Side-chain edits in a minibinder against a polymerase beta nucleotidyltransferase domain protein

The target is a bacterial polymerase beta nucleotidyltransferase domain-containing protein.

Target sequence: MGLKTFDISLWEKAIEDEYKKREKERLEILQKSVKTLKTYFKGKGVRRVFLAGSILEEGRFYPFSDIDVVVDGPIEGYFKTLSELEELLERSVDLIELEKCKFKDCIEKKGLKII

Starting binder sequence: SQEKVLRIADAIEIGLHQLLALGAAPASEVEERIREARDIANHPKAEPFDLLFLAHEIFREKNREVYVSLFQTIDEILQSN

This is the structural model for those sequences.
């Protein structure tokens, strides 16, 4: 009479299912974000808008991950803009002013330019 | 809970050092992956499954025995009170 052995295959299945679920969600949120940000920032006097960070990276967008939005140009009312974006996207947003960002080169090279 | 998330991150770090000792991963990769695990674990909304996902990614192709042992430890952590 032996102890029941640990069955890794149950964990592997659960992880594979979660991977597919997270990737589907990442791509859906990415599409919604592109549409929403184009509409929201149209005519607001900004020069460029990027998406950045884990939303662009396969397998790296967690349920707790923020949507990283980078704006090149003046933001009229930073906290109002943040609140409106979070309401529209139904998810936490990290609103980053490009001029204050320490990763400016990375964003300009690897970010998804929306505007 | 955050306590379980931190314990899982600790288990991942131990597993990474085991990979290093076996020559299955270089020191630079081990250091980077420890930092990734800590970054996730320190997020106030992190769930244990977020680290399980990372652990699977890191260990699946490196060493089967370390991978299975790590997930046994994680399973014990998740079942603890």

All structures and binding effects here are model predictions, so experiments could show something different.

The variant with F53E and D75W is predicted to be far less able to bind than the starting design. In the start, binder Phe53 on helix 3 rests against target Ile15 and Tyr19, and Asp75 on helix 4 touches target Phe6. The variant has no reliable bound arrangement. Burying a charge at position 53 is a likely cost, though the bulky tryptophan could contribute.

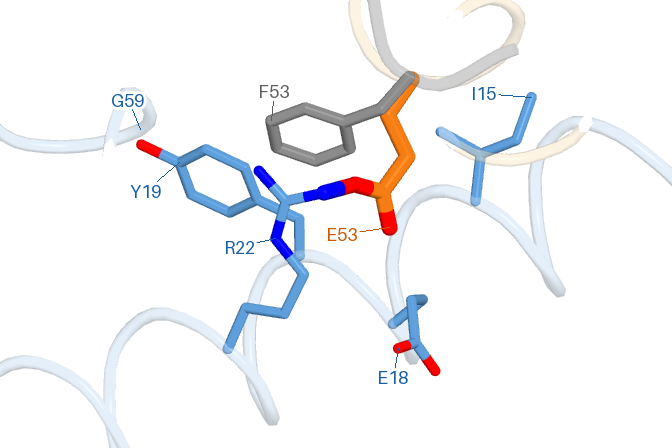
F53E near target Ile15 and Tyr19, with the old side chain gray, the new one orange and target residues blue. Throughout, dashed lines are the polar contacts of just the one model drawn; the text follows the consensus of the predictions, so the two can differ.

When K45V and H56F are introduced into the start, predicted binding holds steady. Valine in the binder's loop settles against target Phe64, which lysine only grazed. On helix 3, Phe56 keeps histidine's contact with target Ile15 and adds Glu12. The extra packing brings no evident benefit, so neither edit is kept.

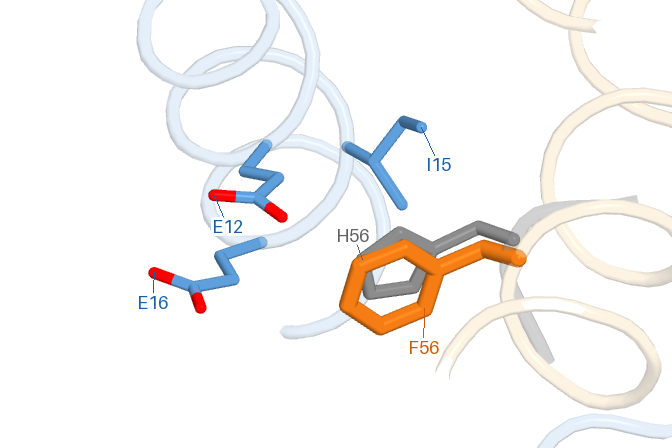
H56F beside target Glu12, Ile15 and Glu16.

In terms of computed binding, Q72K is neither a gain nor a loss. Lysine on helix 4 lies against target Phe6 as glutamine did, suggesting that this contact relies on the side chain's carbon stem. Binder Asp75 also picks up target Trp11.

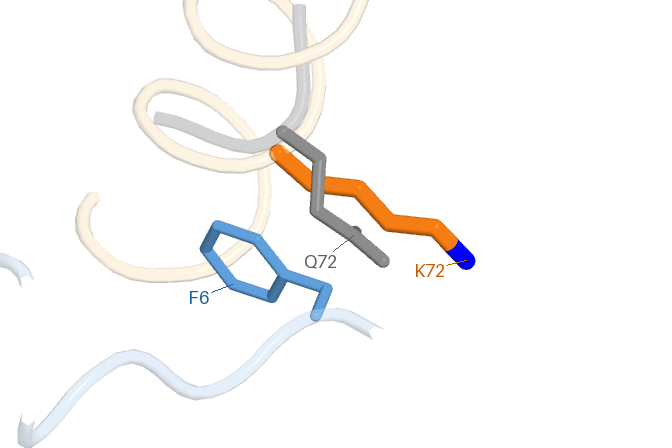
Q72K next to target Phe6.

When D75I is modeled, the complex is about as stable as before. Isoleucine trades aspartate's contact with target Phe6 for Trp11, and binder Glu36 gains a hydrogen bond to target Tyr62. Meanwhile binder Phe71 loses target Phe6 and Trp11, and binder Phe49 loses target Ala14, so the changes may cancel.

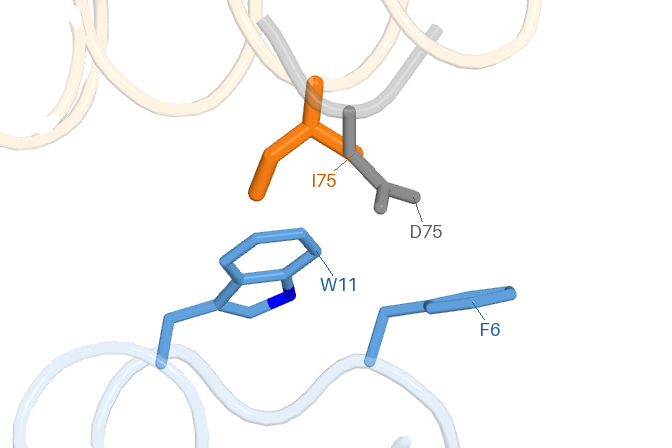
D75I with target Phe6 and Trp11.

E36Q with Q72M gives no real change in predicted binding. Binder Glu36 on helix 2 forms a salt bridge with target Arg60, which the neutral glutamine hardly reaches, while Met72 keeps the contact with target Phe6. The bridge seems to be worth little, unless methionine compensates for it.

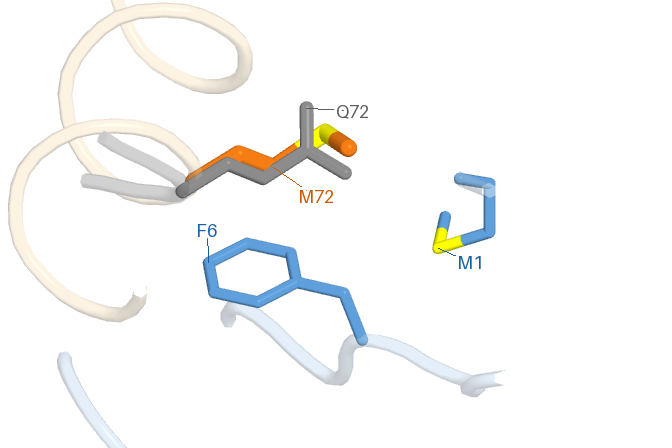
Q72M near target Met1 and Phe6.

The Q72E variant is expected to bind about as well as the start. Glutamate also leans on target Phe6, so this position appears indifferent to charge.

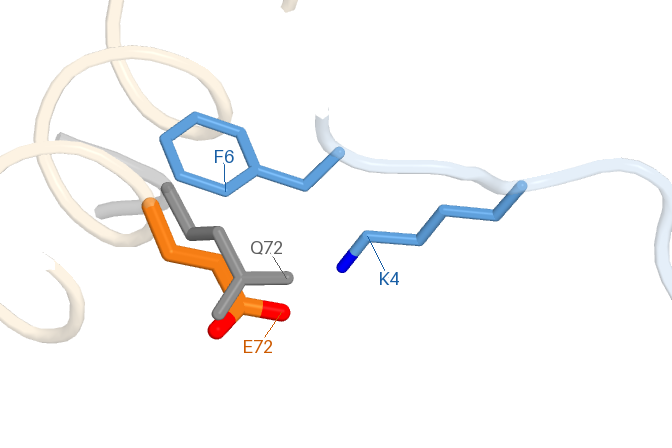
Q72E near target Lys4 and Phe6.

When Y67A goes into the start, still the best design so far, predicted binding declines. Binder Tyr67 on helix 4 covers target Ile8 and Glu12, and a methyl group probably cannot fill the space its ring leaves. The variant's placement is too uncertain to assign new contacts.

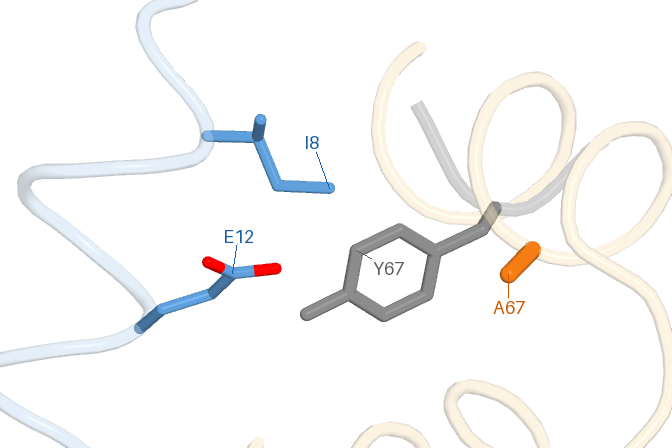
Y67A beside target Ile8 and Glu12.

For modeled binding, F49N with R64L is a step backward. Binder Phe49 on helix 3 lies across target Ala14, Ile15 and Glu18, and Arg64 on helix 4 forms a salt bridge with target Glu12. The variant does not dock convincingly. Small, polar asparagine offers less packing surface and leucine cannot pair with a charge, so either could be responsible.

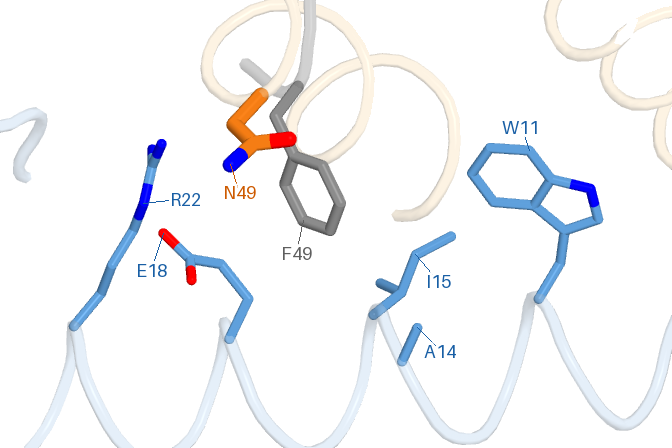
F49N among target Ala14, Ile15 and Glu18.

When F53M is modeled, the complex is stabilized. Methionine keeps phenylalanine's contacts with target Ile15 and Tyr19 and also reaches Glu18 and Arg22, while binder Asp75 gains target Trp11. A flexible nonpolar chain probably follows this face of the target helix better than a rigid ring. This becomes the best design so far.

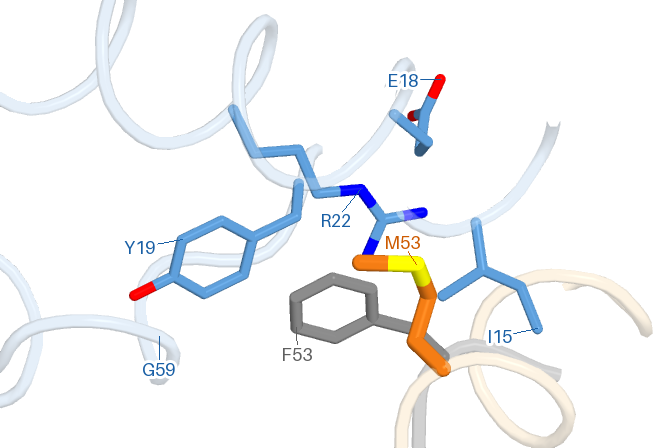
F53M among target Ile15, Glu18, Tyr19 and Arg22.

Adding D50I and L52R makes a far worse predicted binder. On helix 3, Asp50 forms a salt bridge with target Arg22 and Leu52 sits against target Trp11. No dependable pose emerges after the edits. Losing the charge pair, crowding a long charged chain against the tryptophan, or both could explain the drop.

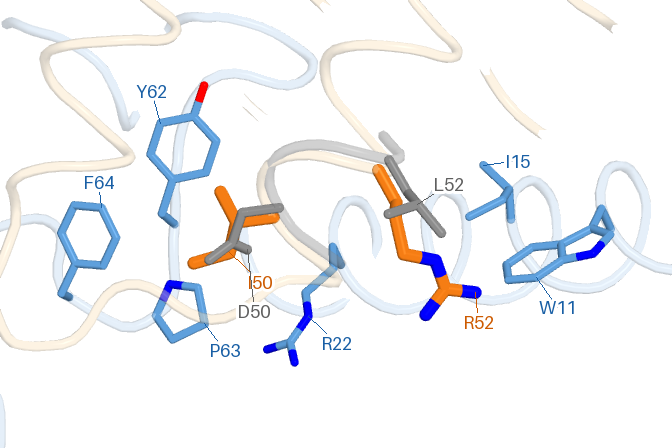
D50I and L52R with target Trp11, Arg22, Tyr62 and Phe64.

The variant with E32S and F49M is predicted to be better able to bind than the best design so far. Position 32 on helix 2 makes no lasting target contact with either side chain. Met49 touches target Ala14, Ile15 and Glu18 as phenylalanine did, while binder Leu52 gains target Ile15 and binder Asp75 stops packing against target Trp11. Methionine may let the helices settle together, but its effect is not isolated. Both edits are carried forward with F53M.

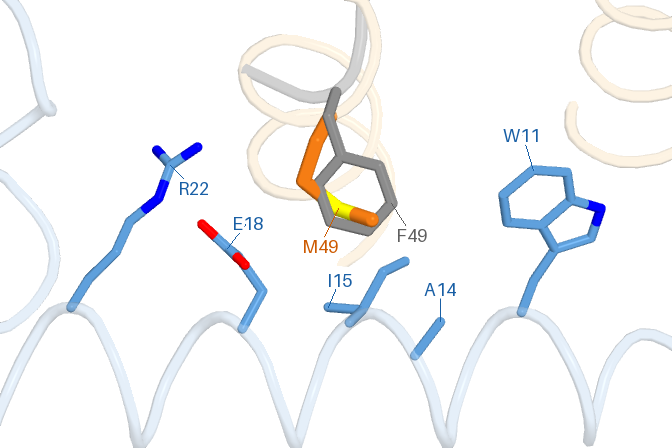
F49M among target Ala14, Ile15 and Glu18.

When M49L and M53I are introduced into that design, computed binding declines. Leu49 keeps only target Glu18, losing Ala14 and Ile15, and Ile53 keeps target Glu18 and Arg22 but loses Ile15 and Tyr19. Hydrogen bonds from binder Tyr67 to target Glu12 and binder Asp75 to target Trp11 give way to a salt bridge from binder Arg64 and simple packing, respectively. Both replacements are hydrophobic, so the likely problem is shape: branched chains lack methionine's reach.

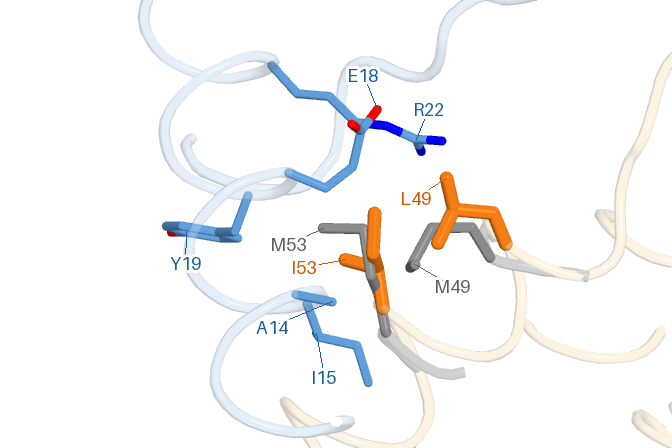
M49L and M53I with target Ala14, Ile15, Glu18, Tyr19 and Arg22.

In terms of predicted binding, E36Q with L52A is an improvement over the best design so far. Gln36 again gives up the salt bridge to target Arg60. Ala52 loses leucine's contact with target Ile15 but still touches Trp11, which binder Met49 and Ile74 now reach too. The smaller side chain plausibly lets its neighbors close around the tryptophan. The earlier neutral pair containing E36Q fits that reading, though neither edit is tested alone. Both are carried forward.

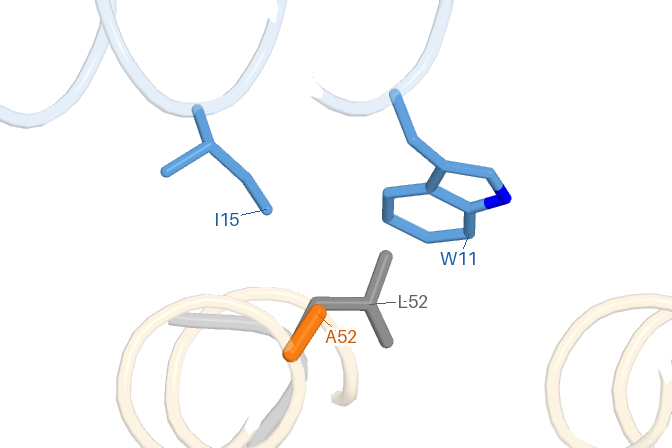
L52A beside target Trp11 and Ile15.

When M49V and I74Y are modeled, the complex is strongly destabilized. Binder Met49 spans target Trp11, Ala14 and Glu18, whereas valine only brushes Glu18 and Arg22. Tyr74 on helix 4 stays against target Trp11. Despite some new packing elsewhere, binder Phe71 loses target Ile15, and the hydrogen bonds to target Glu12 and Trp11 disappear. Valine is probably too short, and tyrosine may be too bulky.

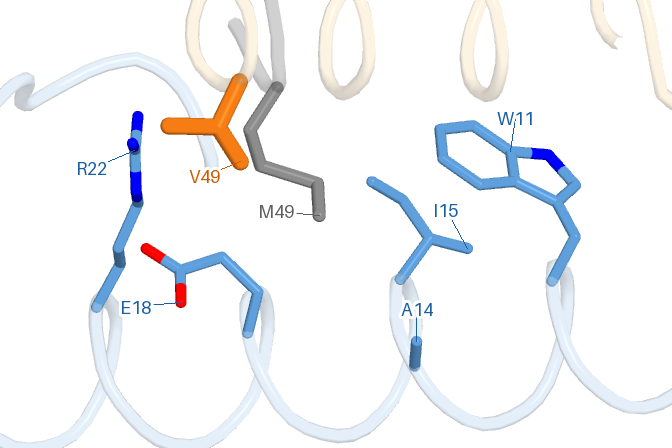
M49V with target Trp11, Ala14, Glu18 and Arg22.

Q72E, this time in the best design so far, gives essentially no change in expected binding. Glutamate takes over glutamine's contact with target Phe6, as before, and the edit is not kept.

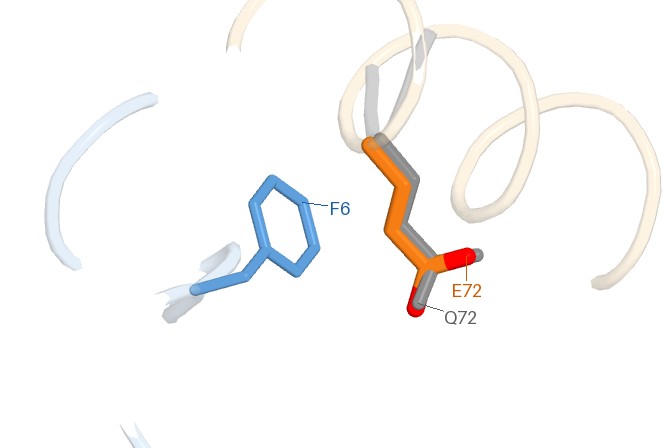
Q72E next to target Phe6.

The variant with K45R and V68M is predicted to be about as able to bind as the best design so far. Arg45 keeps the loop's contact with target Phe64 and adds a hydrogen bond to its backbone, while Met68 on helix 4 extends from target Phe6 to Ile8. Binder Met49 loses target Trp11, which may offset those gains, and neither edit is kept.

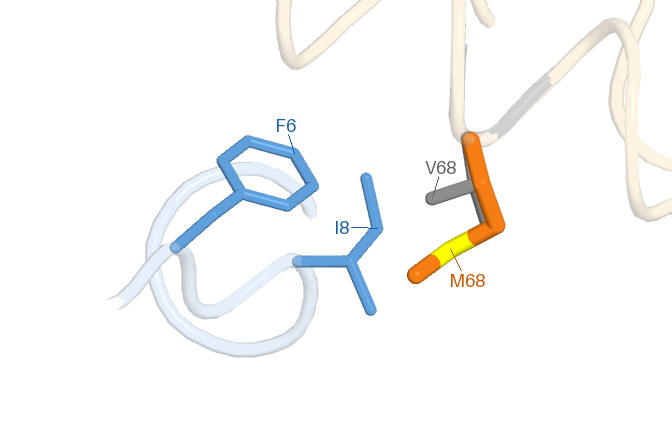
V68M beside target Phe6 and Ile8.

The best design overall carries E32S, E36Q, F49M, L52A and F53M, and is predicted to bind far better than the start, with a confidently modeled interface.

Final sequence: SQEKVLRIADAIEIGLHQLLALGAAPASEVESRIRQARDIANHPKAEPMDLAMLAHEIFREKNREVYVSLFQTIDEILQSN

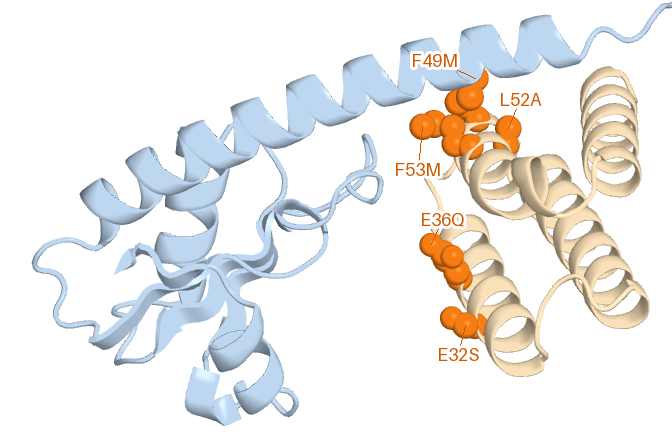
The whole final complex, with the target pale blue, the binder pale orange and side chains that differ from the start as orange spheres.

The predictions favor a binder that fits closely along the target helix from Trp11 to Arg22. Long, unbranched methionines do best among the residues tried at binder positions 49 and 53, together with a small alanine at 52 facing target Trp11. Binder Ile74, Asp75 and Leu78 also surround that tryptophan, and Phe71 spans target Phe6, Ile8, Trp11 and Ile15. The models favor keeping binder Tyr67 against target Ile8 and Glu12 and, less certainly, Asp50 paired with target Arg22.

Binder position 72 tolerates neutral, positive and negative side chains, the salt bridge from position 36 looks dispensable, and added contacts at 45, 56 and 68 bring no computed gain. The predictions argue against alanine at 67 and, on the evidence of paired edits, against a charge at 52 or 53, branched chains at 49 or 53, asparagine at 49 and a large ring at 74.